The target is a Spy/CpxP family protein refolding chaperone from Rivihabitans pingtungensis, or possibly one domain of it. The site is a helical surface where charged and polar side chains surround a few hydrophobic ones, and the binder is an antibody Fv.

Target sequence: MGHHAMMDPAKVDARLDKLKTDLKLTSAQQGAWQRYAGFVREQAKQHREQFDKMREQTPPAHAPERLERMSEHMQLRMKSLEAMKEETRRFYDGLSESQKATFDQAMPQPRQGKRG

Starting design: VH: EVQLQESGPSLVKPSQTLSLTCSVTGDSITRDTWSWIRKFPGNKLEYMGYINYKGSTYYHPSLKSRISITRDTSKNQHYLQLSSVTTEDTATYYCANLSKGYWGEGTLVTVSA VL: DIVLTQSPATLSVTPGDSVSLSCRASQSVISFLHWYQQKSHESPRLLIKYAMLLMSGIPSRFSGSGSGTDFTLSINSVETEDFGMYFCQQDLVEPYTFGGGTKLEIK

Modelled complex:
């Protein structure tokens, strides 16, 4: 699945619902889950809105300005990734070892080729 | 539990250098970005700058010629130096980790002849 | 620099009232907007991260909403310990900036 499918609100909700069920969270963990899931939904919404905005804008006419726009977009993506790392770590650290294994299996992994 | 504590002189004369220490316990200063913020009389907050996990710094442009932020990772401390102070630099100085919401207790520094 | 404009500057209320505090950014900060409380003689206390995420240990009567340029901190049924200063802060674009604050005071 590409990034666009991950931004679909219905698909994000379905993946979160499945993960919640699979984790078998205790009552003490429910607050941490609500925080994590809310963050994931908001990040997906923001990413979709930014993607849609970029698709609807006319590209800058000149190459230096196109590179500047690309650089700005990459900086926003890096900020979002840093926030995702922070919130994922916060939630993950409160999980049991079996729940961590379940979490690890539920997260998509990019395909990895052999590295030279 | 993470604690941050500012220390240094509470009174500094104009034209001198203000030097403050932030001591961090319960977390390592090598794993995140650590900031200095000041609060002026009248409740105005100003972000002064940071030192990140690699030891690279960022300074607010209005302070760039006068500010230095450094660290000693073996002591788990980071430091603020602000040179050529004036009475306009009178403020409560905080060290903070803004990403996690940790703040020191703050230290009032008065610049007065 | 991104200017954060908070309104109102002062909000006088009776305990039990529900209130909303506004923060408007001069350009989009997406959701990189955070809310702090600062009571007299205390350090700022992070209430809400990323516009809407309530920090651990913060009462559920606090909530945040908004994205882009317009953000709101809501307190449902204000309690006496809630009086003090409230600041918004953005960390998307350097220099990071704070709003001018809203003083929540007893009527």
């Amino acid at each position: 699945m590409g990034h666009h499918a991950m931004m679909d609100p219905a698909k994000v909700d379905a993946r979160l619902d499945k993960l919640k069920t699979d984790l078998k969270l205790t009552s003490a963990q429910q607050g941490a889950w609500q925080r994590y899931a809310g963050f994931v939904r908001e990040q997906a919404k923001q990413h979709r809105e930014q993607f849609d905005k970029m698709r609807e804008q006319t590209p800058p006419a000149h190459a230096p300005e196109r590179l500047e726009r690309m650089s700005e977009h990459m900086q926003l993506r890096m900020k979002s990734l840093e926030a995702m790392k922070e919130e994922t770590r916060r939630f993950y650290d409160g999980l049991s070892e079996s729940q961590k294994a379940t979490f690890d299996q539920a997260m998509p992994q990019p395909r990895q080729g052999k590295r030279g | 539990e993470v604690q941050l504590q500012e220390s240094g002189p509470s009174l500094v004369k104009p034209s001198q250098t203000l030097s403050l220490t932030c001591s961090v316990t319960g977390d390592s200063i090598t794993r995140d970005t650590w900031s200095w913020i000041r609060k002026f009389p009248g409740n105005k907050l100003e972000y002064m700058g940071y030192i990140n996990y690699k030891g690279s710094t960022y300074y607010h442009p209005s302070l760039k010629s006068r500010i230095s932020i450094t660290r000693d990772t073996s002591k788990n401390q980071h430091y603020l130096q602000l040179s050529s102070v004036t009475t306009e630099d009178t403020a409560t100085y905080y060290c903070a980790n803004l990403s996690k919401g940790y703040w020191g207790e703050g230290t009032l520094v008065t610049v007065s002849a | 620099d991104i200017v954060l404009t908070q309104s109102p500057a002062t909000l006088s209320v009776t305990p039990g009232d529900s209130v909303s505090l506004s923060c408007r950014a001069s350009q989009s900060v997406i959701s990189f907007l955070h809310w702090y409380q600062q009571k007299s003689h205390e350090s700022p206390r992070l209430l809400i991260k990323y516009a809407m995420l309530l920090m651990s240990g913060i009462p559920s009567r606090f909530s945040g909403s908004g994205s882009g340029t317009d953000f709101t901190l809501s307190i449902n049924s204000v309690e006496t310990e809630d009086f003090g200063m409230y600041f918004c802060q953005q960390d998307l674009v350097e220099p990071y900036t704070f709003g001018g604050g809203t003083k929540l005071e007893i009527k």

One stretch of the site runs from R35 to Q50, the other from L76 to R90. Binder residues are marked VH or VL and numbered sequentially along each chain; unmarked residues belong to the target. Every structure and every shift in binding described here comes from computation, not measurement.

## Step 1: VL M55→I

With VL M55→I, predicted binding is weaker than for the starting design. The methionine only grazes R35 and R90, yet the isoleucine variant has no reliable pose. Branching close to the backbone may fit poorly in this part of CDR-L2.

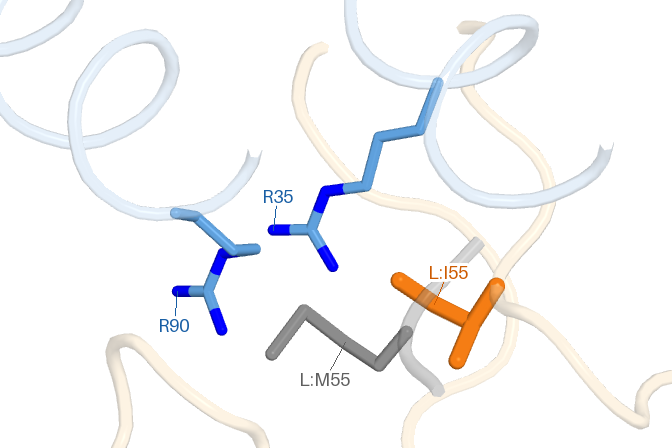
VL M55→I beside R35 and R90, with the old side chain gray, the new one orange and target residues blue. Only one of the repeated predictions is pictured each time, with dashes for its possible hydrogen bonds; the text follows the consensus of the predictions, so the two can differ.

## Step 2: VL S56→K

VL S56→K scores about level with the start, which remains the running best. Serine and lysine alike make only glancing contact with R35, so the added length and charge seem to find no partner.

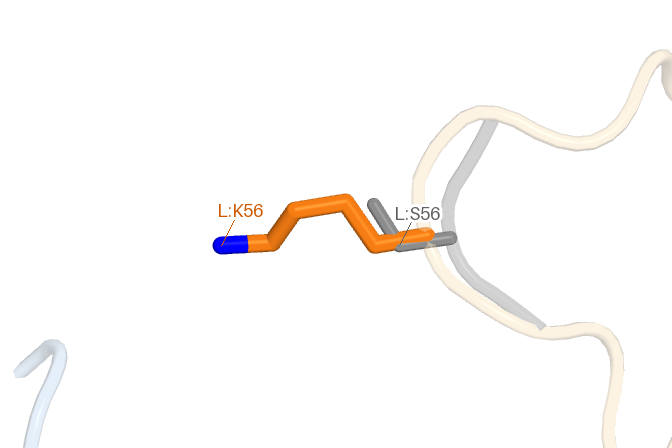
VL S56→K, with no target residue near enough to draw.

## Step 3: VL F32→Y

VL F32→Y comes out ahead in the prediction and becomes the running best. In CDR-L1, phenylalanine rests against K79. Tyrosine keeps that contact, adds packing against H47, and hydrogen bonds to Q43, H47 and the S80 backbone. VL S31 also gains a bond to Q43, while VL M52 eases off G38 and VL L92 off L76. The hydroxyl probably helps by reaching polar neighbours without sacrificing the ring.

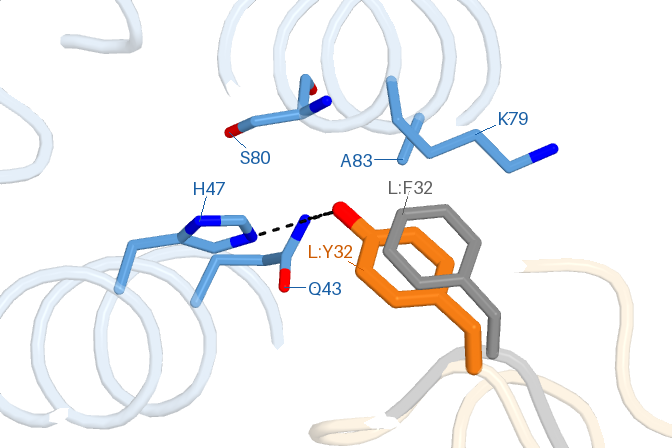
VL F32→Y among Q43, H47, K79, S80 and A83.

## Step 4: VL S28→M/L92→P

The pair VL S28→M/L92→P scores far below the running best. The serine only brushes Q50, as the leucine does L76 and K79, but the variant cannot be placed with confidence. Proline may distort CDR-L3, though neither edit is tested alone.

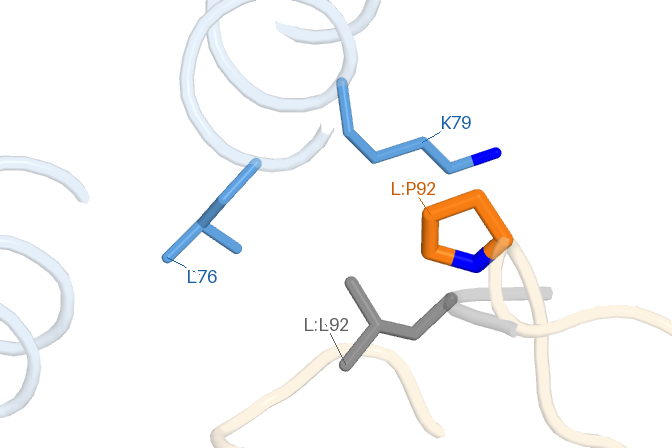
VL L92→P near L76 and K79, laid onto the earlier design's pose.

## Step 5: VL Y50→M

Predicted binding is much weaker after VL Y50→M. This CDR-L2 tyrosine lies against F39, A83 and E87 and hydrogen bonds to E86, spanning both stretches of the site. Methionine has neither the flat ring nor the hydroxyl, which may be why no convincing pose emerges.

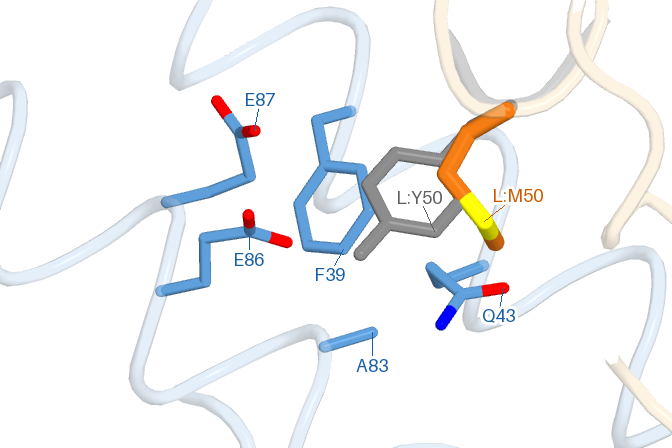
VL Y50→M on the earlier pose, with F39, Q43, A83, E86 and E87.

## Step 6: VH S99→E

VH S99→E comes out behind in the prediction. Both residues make only light contact with E86 from CDR-H3, but elsewhere VL S31 loses its hydrogen bond to Q43, and VL Y32 its bonds to Q43 and H47. A larger, negative side chain beside E86 may nudge the whole interface.

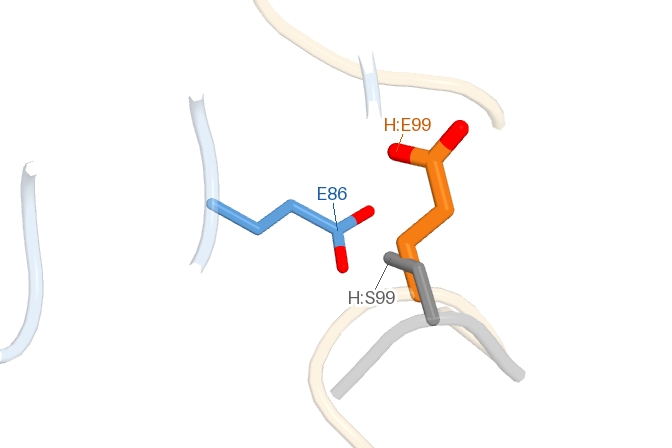
VH S99→E next to E86.

## Step 7: VL M52→K/L53→P

Together, VL M52→K/L53→P score above the running best, and both are carried forward. Lysine keeps methionine's packing against E42 and adds a salt bridge to it, despite the like charge of nearby K45. Leucine lies against R35 and F39; proline leaves F39 but holds R35 through packing and a backbone hydrogen bond.

VL Y50 also settles against E86, while VL S31 and VL Y32 lose their bonds to Q43, and VL Y32 its bond to H47. The CDR-L2 gains apparently outweigh those losses, but this step cannot divide the credit.

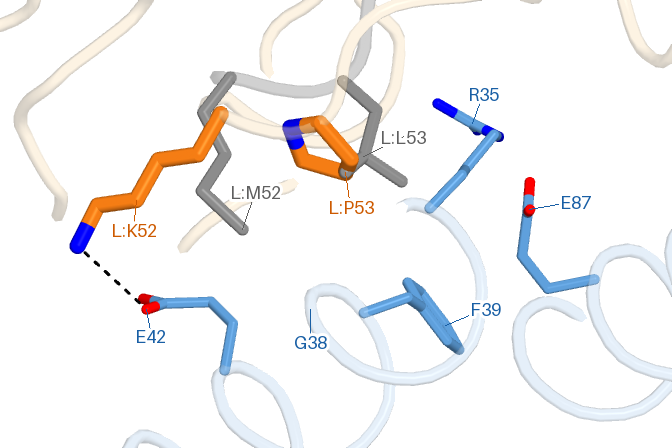
VL M52→K/L53→P with R35, G38, F39, E42 and E87.

## Step 8: VL P53→L

Restoring leucine with VL P53→L makes predicted binding weaker. Leucine returns to F39, but the packing and backbone bond at R35 go, as does the packing of VL Y50 against E86. With VL K52 held constant, this isolates a contribution from proline, perhaps through the shape it gives the loop. Proline stays.

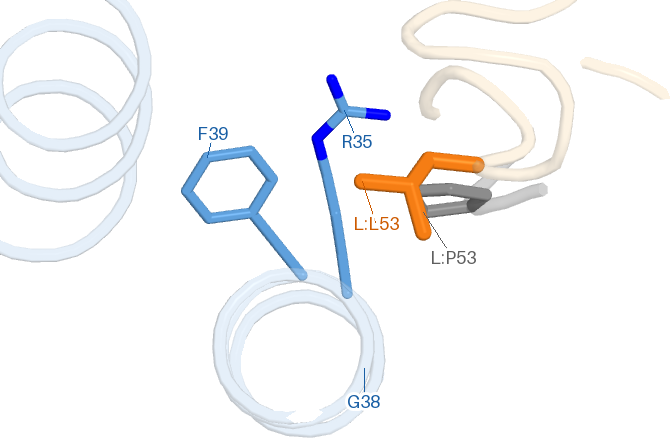
VL P53→L beside R35, G38 and F39.

## Step 9: VL M55→E

VL M55→E falls far behind in the prediction. Methionine by now rests against R90, and glutamate forms salt bridges with R35 and R90. However, VL Y50 loses its hydrogen bond and packing with E86, and VL P53 its backbone bond to R35. The new charge pairs seem to displace more valuable contacts.

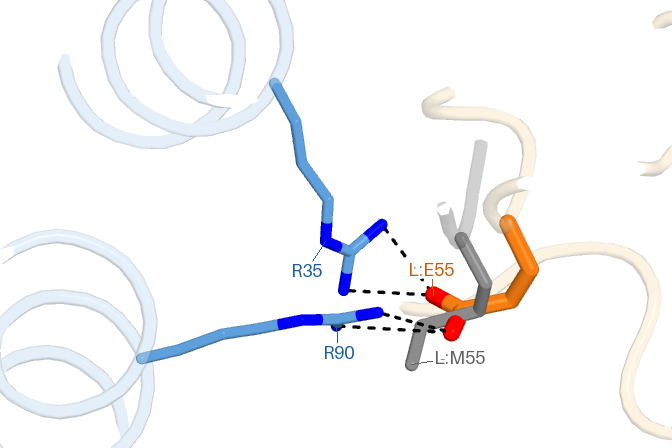
VL M55→E with R35 and R90.

## Step 10: VH S99→K

VH S99→K scores far below the running best. Serine at this stage hydrogen bonds to E86 and makes a backbone bond with R90; lysine leaves no dependable pose. Since glutamate also fares poorly here, size is a likelier problem than the sign of the charge.

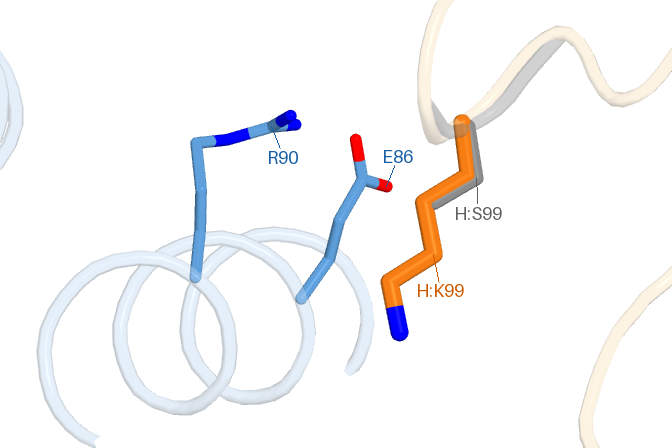
VH S99→K near E86 and R90, overlaid on the earlier pose.

## Step 11: VL K49→Y/Y50→G

With VL K49→Y/Y50→G, predicted binding is much weaker. The framework lysine packs and forms a salt bridge with E86, though it sits near the positive R90, and the tyrosine covers F39, A83, E86 and E87. The variant's placement is uncertain. A ring one position earlier apparently cannot replace what is removed, but the edits' separate costs are unknown.

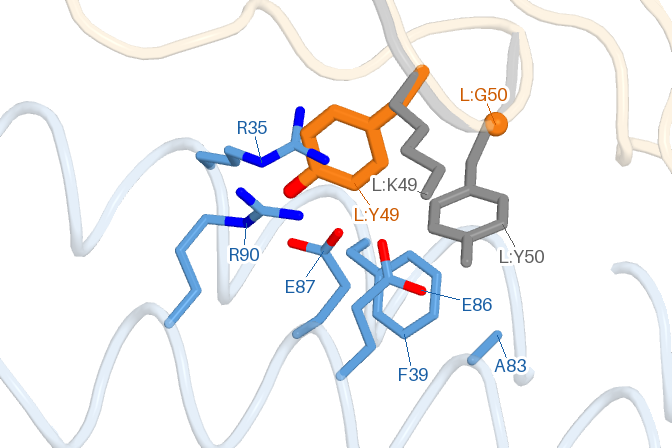
VL K49→Y/Y50→G on the earlier pose, with R35, F39, A83, E86, E87 and R90.

## Step 12: VL Y32→F/P53→L

The double reversion VL Y32→F/P53→L comes out behind in the prediction. Phenylalanine stays against K79 but loses the bond to the S80 backbone, and leucine trades R35 for F39. VL L92 gains packing with L76 and K79, and VL Y96 a hydrogen bond to K79. Meanwhile VL D91 loses its K79 salt bridge and VL Y50 its E86 packing. The leucine edit is already harmful alone, so phenylalanine's share is unclear.

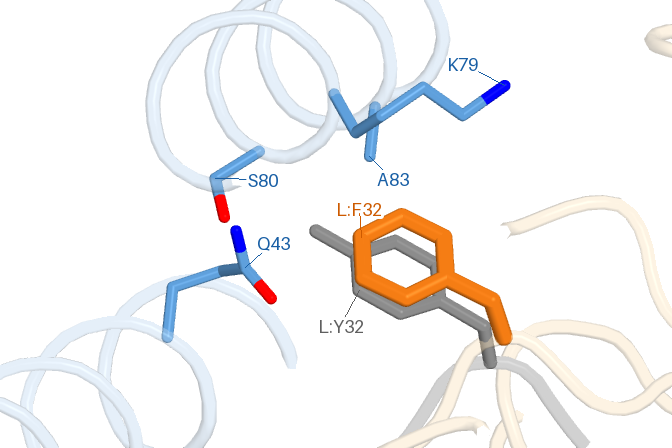
VL Y32→F among Q43, K79, S80 and A83.

## Step 13: VL D91→E

VL D91→E leaves predicted binding about unchanged and is not kept. Both CDR-L3 acids make a backbone hydrogen bond with K79. The longer glutamate loses the salt bridge to that lysine, but a new bond from VL Y96 to K79 may compensate.

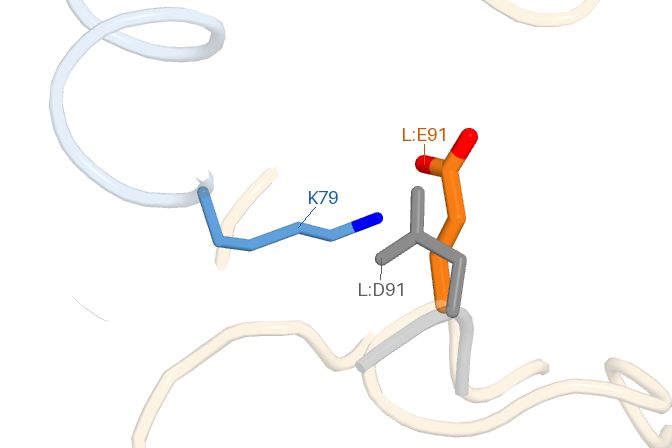
VL D91→E beside K79.

## Step 14: VL Y32→E

VL Y32→E scores far below the running best. Tyrosine lies along K79 and bonds to the S80 backbone, whereas glutamate yields no trustworthy pose. An acid could in principle pair with K79, but the ring's broad surface seems to matter more.

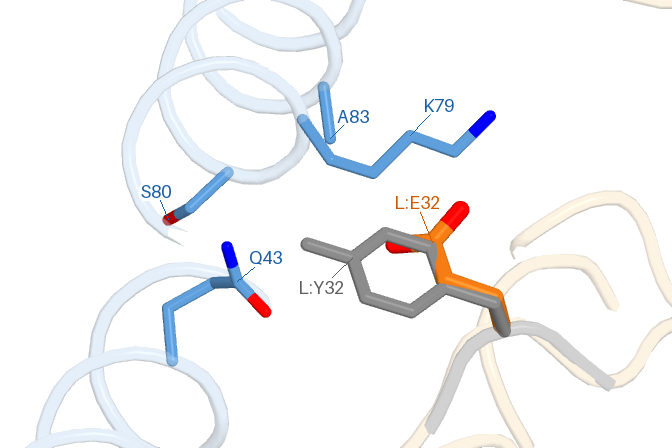
VL Y32→E laid onto the earlier pose, near Q43, K79, S80 and A83.

## Step 15: VL Y50→F

Predicted binding is much weaker with VL Y50→F. Phenylalanine retains the ring that covers F39, A83, E86 and E87, yet the variant does not dock convincingly. Only the hydroxyl is missing, which suggests that its hydrogen bond to E86 is an anchor.

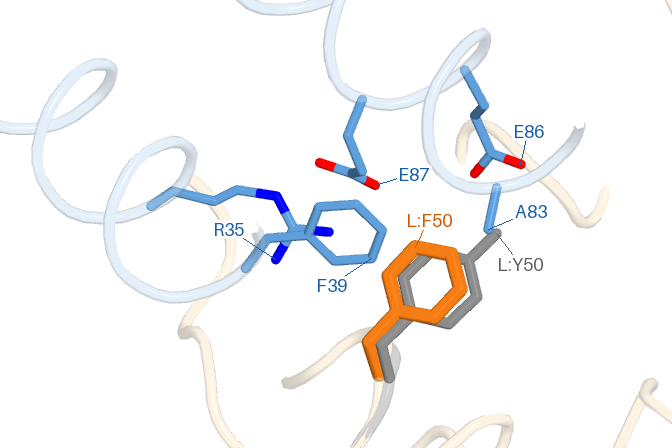
VL Y50→F on the earlier pose, with R35, F39, A83, E86 and E87.

## Step 16: VL Y32→L

VL Y32→L ends up far behind in the prediction. Leucine offers neither a flat face for K79 nor a hydroxyl for the S80 backbone, and its pose is unreliable. Taken with the glutamate and phenylalanine results, this points to a need for an aromatic ring, beyond hydrophobicity alone.

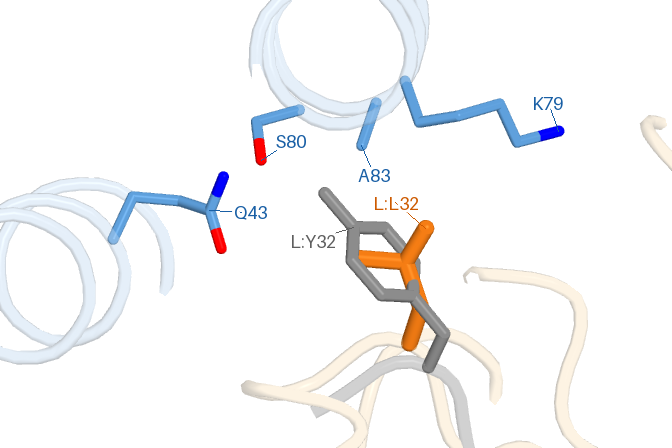
VL Y32→L with Q43, K79, S80 and A83.

## Step 17: VL S31→M

VL S31→M scores above the running best and is kept. Serine only skims Q43 and Q46, while methionine stretches across F39, E42, Q43 and Q46. VL I30 gains packing against Q50, and VL Y32 recovers its bonds to Q43 and H47 while losing the one to S80. The long, flexible side chain probably fills space that serine leaves empty.

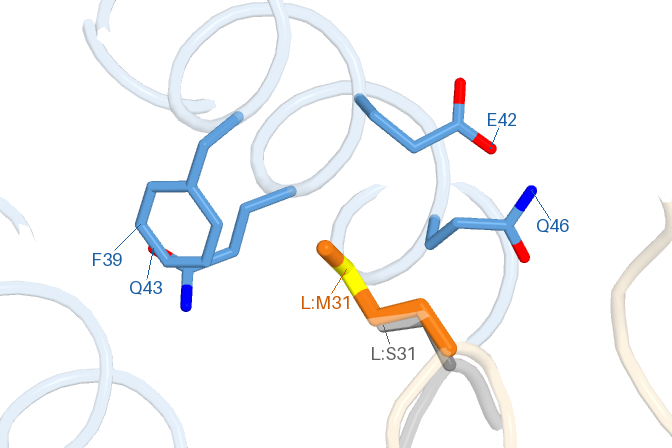
VL S31→M with F39, E42, Q43 and Q46.

## What this target wants

The design from step 17 is the best overall, carrying VL S31→M/F32→Y/M52→K/L53→P. Its predicted binding is much stronger than the start's, although confidence in the modelled interface is only moderate.

Final design: VH: EVQLQESGPSLVKPSQTLSLTCSVTGDSITRDTWSWIRKFPGNKLEYMGYINYKGSTYYHPSLKSRISITRDTSKNQHYLQLSSVTTEDTATYYCANLSKGYWGEGTLVTVSA VL: DIVLTQSPATLSVTPGDSVSLSCRASQSVIMYLHWYQQKSHESPRLLIKYAKPLMSGIPSRFSGSGSGTDFTLSINSVETEDFGMYFCQQDLVEPYTFGGGTKLEIK

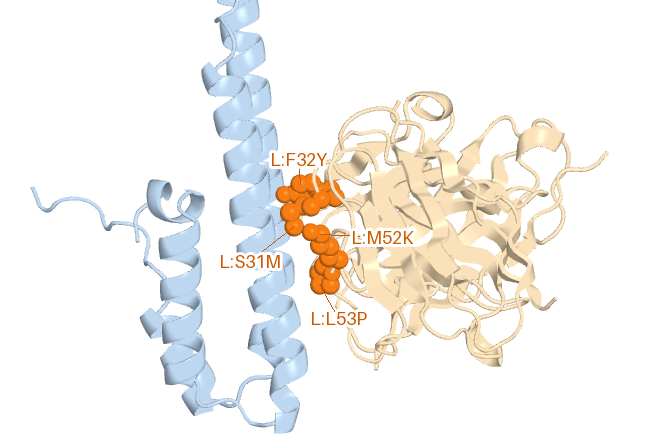
The whole final complex, with the target pale blue, the binder pale orange and side chains that differ from the start as orange spheres.

The predictions favor an interface carried mainly by VL and anchored by tyrosines that combine packing with hydrogen bonding. VL Y50 covers F39 and A83 while bonding to E86, and VL Y32 lies against K79 while reaching Q43 and H47. Around them, they favor a long hydrophobic side chain at VL 31, proline at VL 53 against R35, methionine at VL 55 beside R90, and a small serine at VH 99. Salt bridges link VL K49 to E86, VL K52 to E42 and VL D91 to K79, though neither lysine's contribution is isolated and VL 91 also tolerates glutamate.

The edits to avoid, by these predictions, are those that strip the ring or hydroxyl from either tyrosine, put a long charged residue at VH 99, or place isoleucine or glutamate at VL 55. Even on so charged a surface, a new salt bridge appears to be a poor trade if it disturbs the anchors.